The starting design was a nanobody that lay across helices and neighbouring strands of its target, a DUF4878 domain-containing protein from Pseudomonadota. All structures and binding effects here were computed rather than measured, and could be mistaken.

Target sequence: MLLTVLAGCQKQEAPDALYERYYQKSASGIATLEEEAHFYSARKRADVEQKIPAMMKMMGKTRDDVARVYLDMSQTLARCKKIELAGQSVSGNVAELTYRQTDVCGSTSTSPESQKVRLVNEGGWKIDHVEISL

Starting nanobody, numbered sequentially: EVQLVESGGGTVQPGGSLRLSCEVSGTGIRVFIMGWDRQAPGKQRELVATILGNDTTNYADSVKGRFAISRDKDKNTVYLEMNNLKPEDTAVYYCDVVYYEKRTDDLYISWGQGTQVTVSS

Here is the predicted structure of the unmutated complex.
Amino acid sequence: MLLTVLAGCQKQEAPDALYERYYQKSASGIATLEEEAHFYSARKRADVEQKIPAMMKMMGKTRDDVARVYLDMSQTLARCKKIELAGQSVSGNVAELTYRQTDVCGSTSTSPESQKVRLVNEGGWKIDHVEISL
Amino acid sequence: EVQLVESGGGTVQPGGSLRLSCEVSGTGIRVFIMGWDRQAPGKQRELVATILGNDTTNYADSVKGRFAISRDKDKNTVYLEMNNLKPEDTAVYYCDVVYYEKRTDDLYISWGQGTQVTVSS
Repeated sequence: MLLTVLAGCQKQEAPDALYERYYQKSASGIATLEEEAHFYSARKRADVEQKIPAMMKMMGKTRDDVARVYLDMSQTLARCKKIELAGQSVSGNVAELTYRQTDVCGSTSTSPESQKVRLVNEGGWKIDHVEISL
Repeated sequence: EVQLVESGGGTVQPGGSLRLSCEVSGTGIRVFIMGWDRQAPGKQRELVATILGNDTTNYADSVKGRFAISRDKDKNTVYLEMNNLKPEDTAVYYCDVVYYEKRTDDLYISWGQGTQVTVSS
């Protein structure tokens, strides 16, 4: 398949649009760690990759098996959270998003929760860090 | 951070039984996978049993039919019931966990200090 590049008229996907598309794809089921990694900054990709050998060893399983567990858990987490954008700032190659989040899978939280997402621009916006506060 | 508190190890005669338990605690965590590994002297650590969030279990061939893994979701506690113990089951048994930590929105692996099980004639 040839990738079609539309010059001059194509706008870069906004940071919130990128993050929400990632959330939607995660909830529907991303097929491979490679596909998931396309959403991540180089730093976050490295962080994920360094955890895999330890998981392989602890589980007694192959990389493909670990990938399935990781992706299934990512899917579960995405399906169990409903997020609503509450704030956004963009400064150069860094974007900071704040989402309000609600657990829709029966977990109970008695405190307000917010999700802070840092994205960095690496030839497009990429997810770098997520932090959830109470 | 999580804390894993293991108990139930000891010395038993062949054919005997032991029940290991491991309580997992921590602020803002959700446990997804719990399990037990073991390591005999001079050998590599090997998987014994795992239990997933949907209660699916998996066992090493060497323990099938003799060991049973279970958990109490309300207490984040995993158990390993070991029956018909053999000398080859002698090892340090490690509780392990794969958990989600809300603050960092990420997955982590942790394991306990280990508990000794000795099966001697």

CDR3 supplied most of the interface. Its Tyr100, Leu107 and Ile109 rested on the target's helices, while Lys102, Arg103 and Asp105 reached the strands. From CDR1, Phe32 and Ile33 met target Met73 and Val69, respectively. Substitutions were made in the binder and compared with the reference, the best design up to that point.

## Design 1: Asp105→Asn

Per the model, Asp105→Asn probably did not alter affinity. This CDR3 aspartate had formed a salt bridge with target Lys81 and packed against Val130 and Ile132. Asparagine kept only Val130, and binder Lys102 stopped packing against target Glu113. The charge was apparently dispensable when size was preserved. The starting design remained the reference.

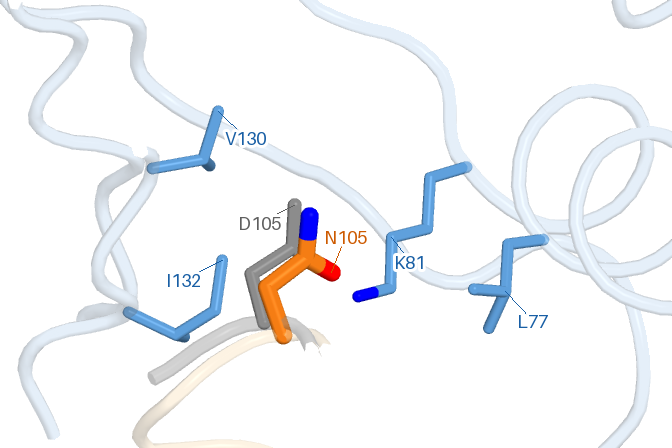
Asp105→Asn near target Lys81, Val130 and Ile132, with the old side chain gray, the new one orange and target residues blue. Each close-up shows one of several predicted models, with close polar atoms joined by dashes; only those that persist from model to model count as bonds in the text.

## Design 2: Thr104→Arg and Asp106→Asn

Thr104→Arg with Asp106→Asn gave a better predicted binder. In CDR3, Asp106 had bridged to target Lys51 but sat close to the similarly negative Asp47. Neutral asparagine hydrogen-bonded to both, plausibly relieving repulsion. Arg104 only grazed target Val130, as threonine had, and binder Asn58 gained a hydrogen bond to the backbone of target Met59. This design alone could not apportion the credit, and both substitutions were carried forward.

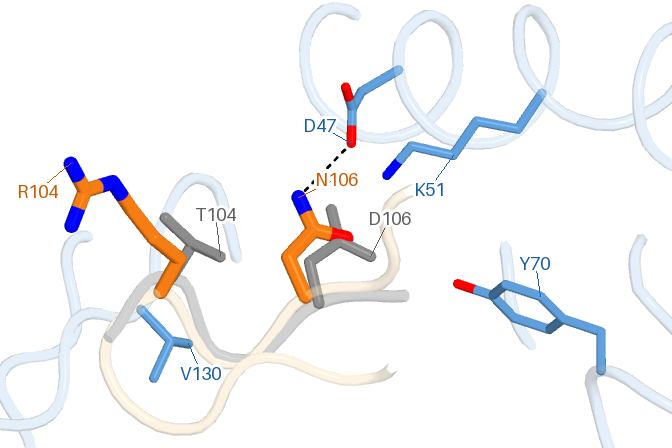
Thr104→Arg and Asp106→Asn with target Asp47, Lys51, Tyr70 and Val130.

## Design 3: Tyr100→Lys

With Tyr100→Lys, predicted binding deteriorated sharply. The CDR3 tyrosine had packed against target Leu77 and hydrogen-bonded to Lys81. The variant could not be placed reliably, so its contacts were unknown, but trading a ring for a positive charge beside Lys81 was a plausible cause.

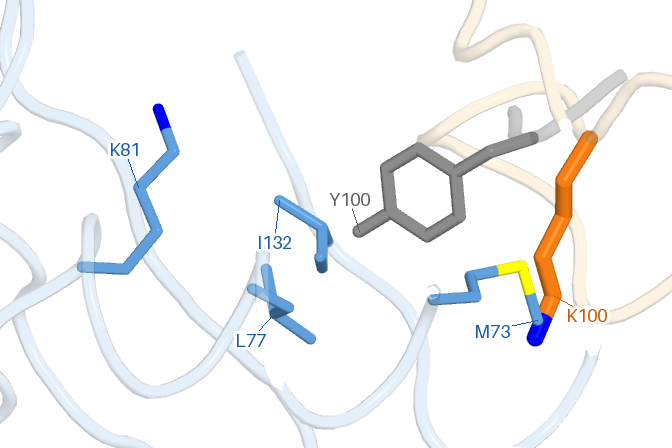
Tyr100→Lys near target Met73, Leu77 and Lys81.

## Design 4: Lys102→Phe and Asp105→Phe

After Lys102→Phe and Asp105→Phe, computed affinity turned out far lower. Lys102 had formed a salt bridge with target Glu113 and leaned on Ile132, while Asp105 had paired with target Lys81. No dependable binding geometry emerged. Bulky, uncharged rings may have fitted these strands poorly, though either substitution could have been responsible.

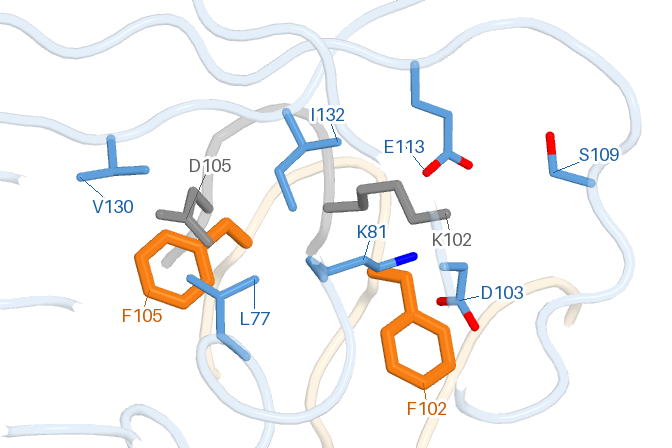
Lys102→Phe and Asp105→Phe near target Lys81, Glu113, Val130 and Ile132.

## Design 5: Asp105→Glu

Asp105→Glu was predicted to render the binder far less potent than the reference. Glutamate retained the charge that had paired with target Lys81, yet its placement was uncertain. Since asparagine had been tolerated, the extra length seemed the likelier problem beside target Val130 and Ile132.

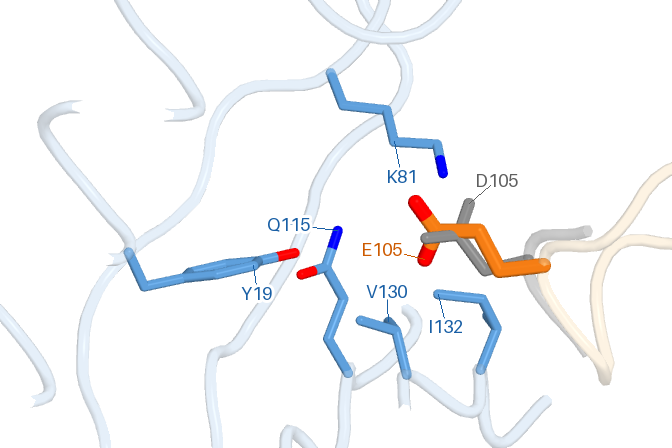
Asp105→Glu near target Lys81, Val130 and Ile132.

## Design 6: Leu52→Ile and Tyr100→Gln

With Leu52→Ile and Tyr100→Gln, the modelled interaction lost much of its strength, and no clear arrangement emerged. Leu52, in CDR2, had only brushed target Met59. Glutamine could still hydrogen-bond in principle but offered no ring for target Leu77, making it the likelier, though unproven, culprit.

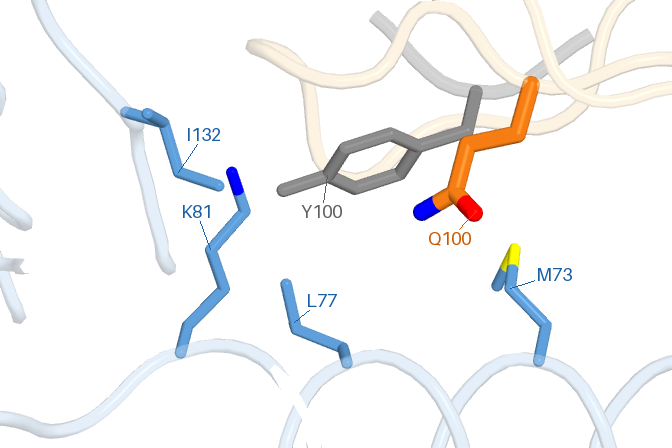
Tyr100→Gln near target Met73, Leu77 and Lys81.

## Design 7: Leu52→Trp and Tyr100→Phe

According to the model, Leu52→Trp with Tyr100→Phe probably lowered affinity greatly, leaving the complex ill-defined. Phenylalanine kept the ring but lacked the hydroxyl for bonding to target Lys81. Tryptophan also added bulk near target Met59, so the hydroxyl's own contribution stayed unresolved.

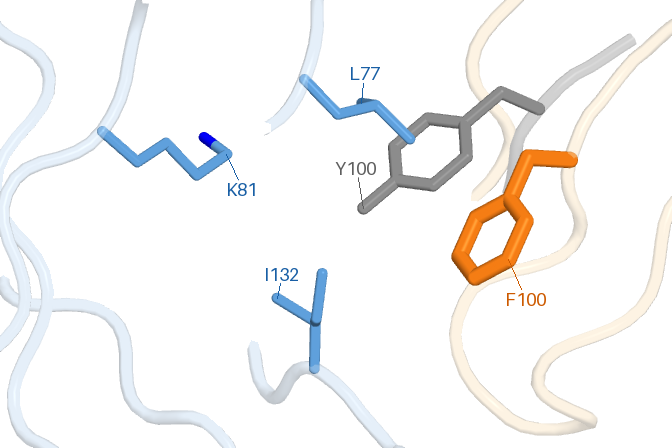
Tyr100→Phe near target Leu77, Lys81 and Ile132.

## Design 8: Arg103→Trp

Arg103→Trp made a much worse predicted binder, with no trustworthy placement. This CDR3 residue had joined target Ile132 through a backbone-to-backbone hydrogen bond, which tryptophan could also make. The contacts therefore did not explain the loss, although a large ring might have disturbed the loop.

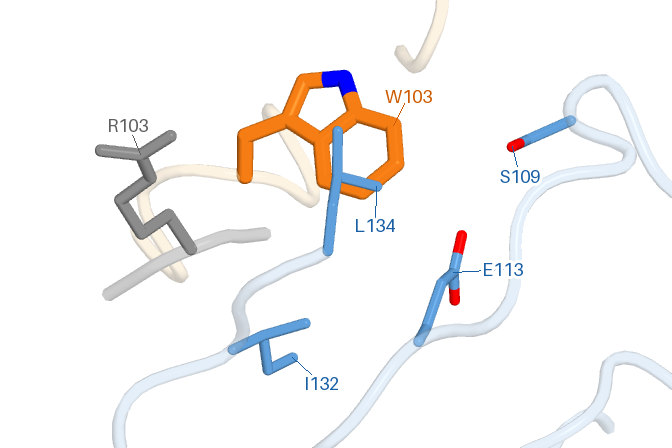
Arg103→Trp near target Glu113, Ile132 and Leu134.

## Design 9: Lys102→Pro

With Lys102→Pro, predicted binding fell far below the reference, and the model found no convincing fit. Like phenylalanine earlier, proline could not replace the salt bridge to target Glu113. It may also have constrained the backbone just before binder Arg103's bond to target Ile132.

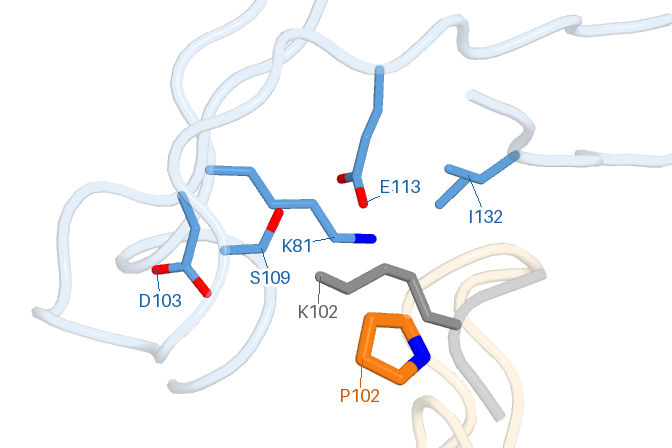
Lys102→Pro laid onto the earlier design's pose, near target Asp103, Glu113 and Ile132.

## Design 10: Tyr100→Leu

Computed affinity following Tyr100→Leu came out much lower, and the binder's position was uncertain. Leucine offered a greasy surface for target Leu77, but neither tyrosine's reach nor its hydrogen bond to Lys81. Hydrophobicity alone appeared insufficient.

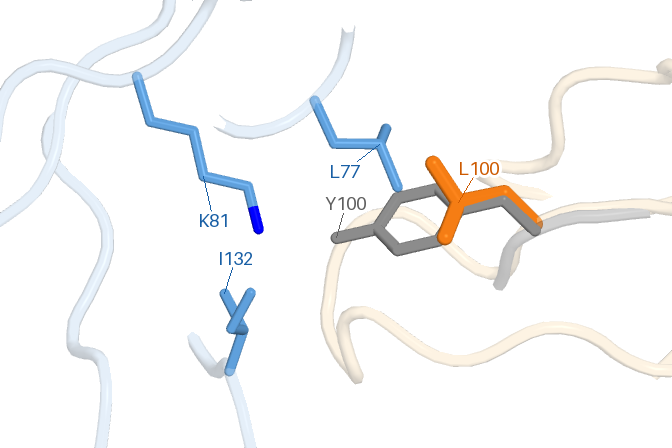
Tyr100→Leu laid onto the earlier design's pose, near target Leu77, Lys81 and Ile132.

## Design 11: Gly35→Phe

Gly35→Phe was expected to leave the binder far less potent. This CDR1 glycine had made only glancing contact with target Met58, and the variant's placement was unreliable. Having no side chain, glycine may have left room that a ring would crowd.

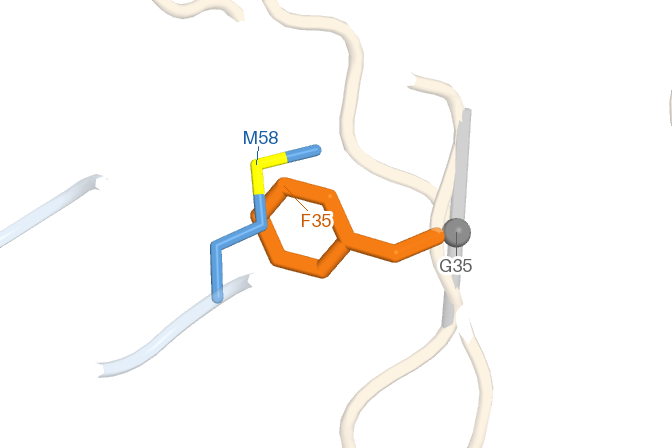
Gly35→Phe laid onto the earlier design's pose, beside target Met58.

## Design 12: Phe32→Met and Thr50→Glu

The variant carrying Phe32→Met and Thr50→Glu lost considerable predicted strength and had no well-defined fit. Phe32 had packed against target Met73, and Thr50, in CDR2, had hydrogen-bonded to the backbone of target Met58. Losing either the ring or the short hydroxyl side chain could have mattered.

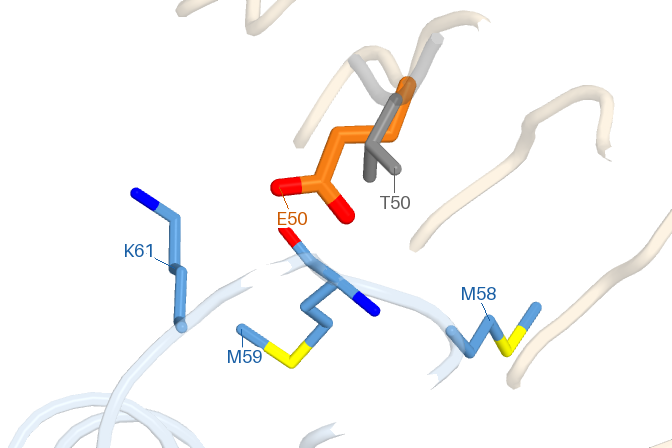
Thr50→Glu near target Met58, Met59 and Lys61.

## Design 13: Leu52→Ala

In the model, Leu52→Ala probably lowered affinity, though less drastically. Leucine had lightly touched target Met59, whereas alanine made no consistent contact with the target. Even this marginal hydrophobic cover seemed useful, or perhaps leucine supported CDR2 itself.

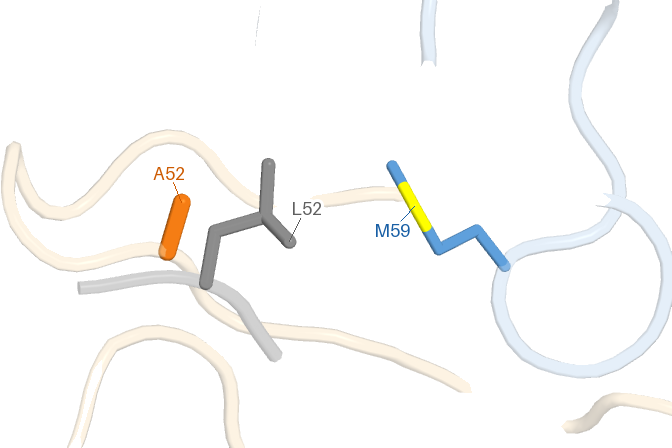
Leu52→Ala beside target Met59.

## Design 14: Phe32→Ser and Leu107→Ala

Phe32→Ser with Leu107→Ala yielded a far worse predicted binder that could not be positioned with confidence. Both original residues had packed against target Met73, and Leu107 had also met Tyr70 and bonded through its backbone to Lys51. Shrinking both presumably uncovered this hydrophobic patch, though their effects were inseparable.

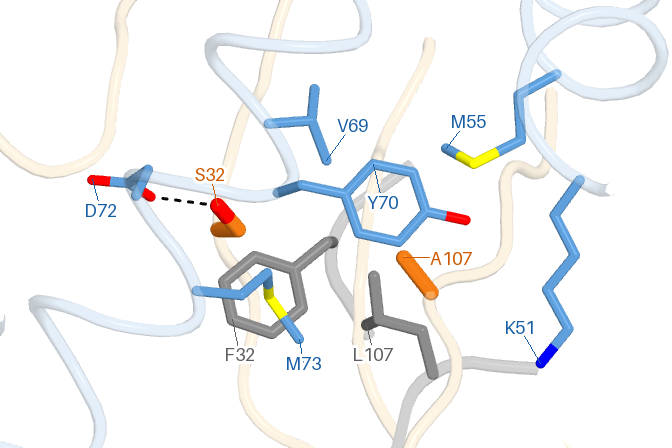
Phe32→Ser and Leu107→Ala near target Lys51, Tyr70 and Met73.

## Design 15: Tyr100→Ile

For Tyr100→Ile, predicted binding deteriorated steeply, without a credible arrangement of the complex. Like the other replacements here, isoleucine lacked the hydroxyl-bearing ring that seemed to let tyrosine serve target Leu77 and Lys81 at once.

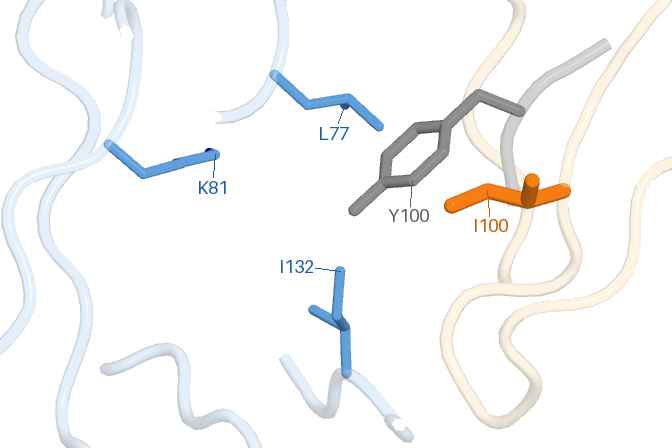
Tyr100→Ile near target Leu77, Lys81 and Ile132.

## Design 16: Asp96→Tyr and Asp105→His

Following Asp96→Tyr and Asp105→His, computed affinity was far lower and the geometry uncertain. Asp96, in CDR3, had packed against target Met58, and Asp105 had paired with target Lys81. Both replacements added bulk and removed negative charge. The result fitted a size limit at position 105, but Tyr96 could equally have caused it.

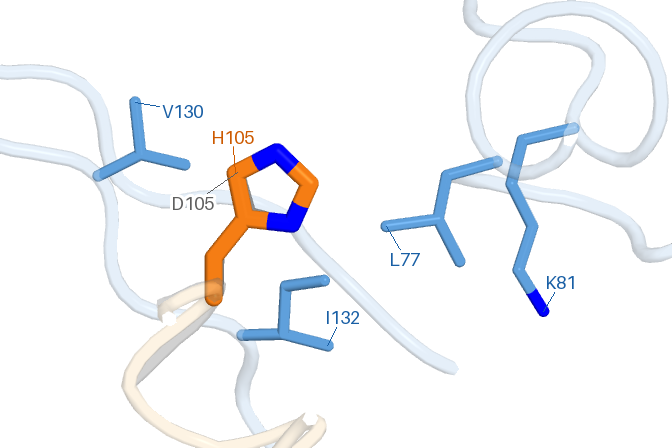
Asp105→His near target Lys81, Val130 and Ile132.

## Design 17: Asn58→Asp

Asn58→Asp was predicted to make the binder far more potent. This CDR2 asparagine had hydrogen-bonded to the backbone of target Met59, whereas aspartate formed a salt bridge with Lys61 in a target loop. CDR1's contacts also shifted: Phe32 gained target Thr76 and Leu77, while Ile33 traded target Met59 for Met73. Adding charge without bulk may have helped seat the binder against the helices. This design became the reference.

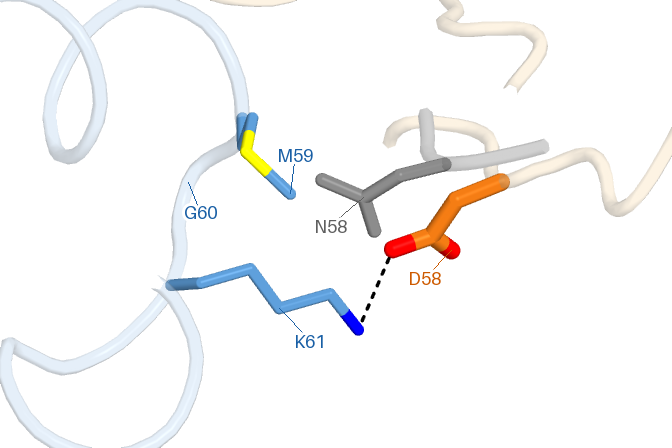
Asn58→Asp with target Met59, Gly60 and Lys61.

## Design 18: Arg104→Thr

With Arg104→Thr, the modelled interaction kept roughly the strength of the reference. Both side chains merely skimmed target Val130. This reversal suggested that Asp106→Asn had driven the gain in design 2, although it was tested with Asp58 present. The reference retained Arg104.

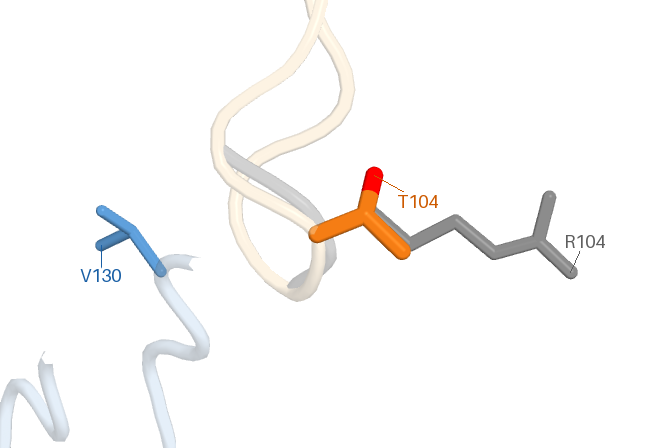
Arg104→Thr beside target Val130.

## What the predictions favored

The best overall was design 17, carrying Asn58→Asp, Thr104→Arg and Asp106→Asn. It was predicted to bind far better than the start, with a confidently modelled interface.

Final sequence: EVQLVESGGGTVQPGGSLRLSCEVSGTGIRVFIMGWDRQAPGKQRELVATILGNDTTDYADSVKGRFAISRDKDKNTVYLEMNNLKPEDTAVYYCDVVYYEKRRDNLYISWGQGTQVTVSS

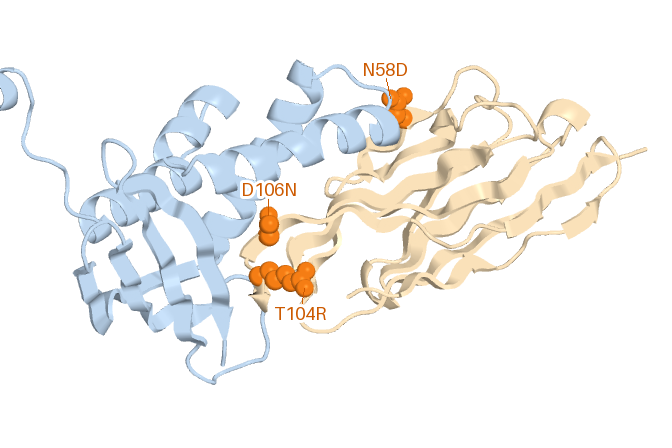
The final complex, with the target pale blue, the binder pale orange and side chains that differ from the start as orange spheres.

The predictions favored hydrophobic cover for the target's helices, with binder Phe32, Ile33, Val98, Leu107 and Ile109 spread over target Met55, Met58, Tyr70, Met73 and Leu77. They favored tyrosine at binder position 100, spanning target Leu77 and Lys81. Along the strands, they preferred binder Lys102 facing target Asp103 and Glu113, binder Arg103 with its backbone bonded to target Ile132, and a short aspartate or asparagine at 105. Position 104 accepted threonine or arginine.

They also favored matching local charge: aspartate at binder position 58 for target Lys61, and neutral asparagine at 106 between target Asp47 and Lys51. They argued against replacing Tyr100, lengthening residue 105, putting proline at 102, trimming Leu52 to alanine, or placing large rings at 35 or 103.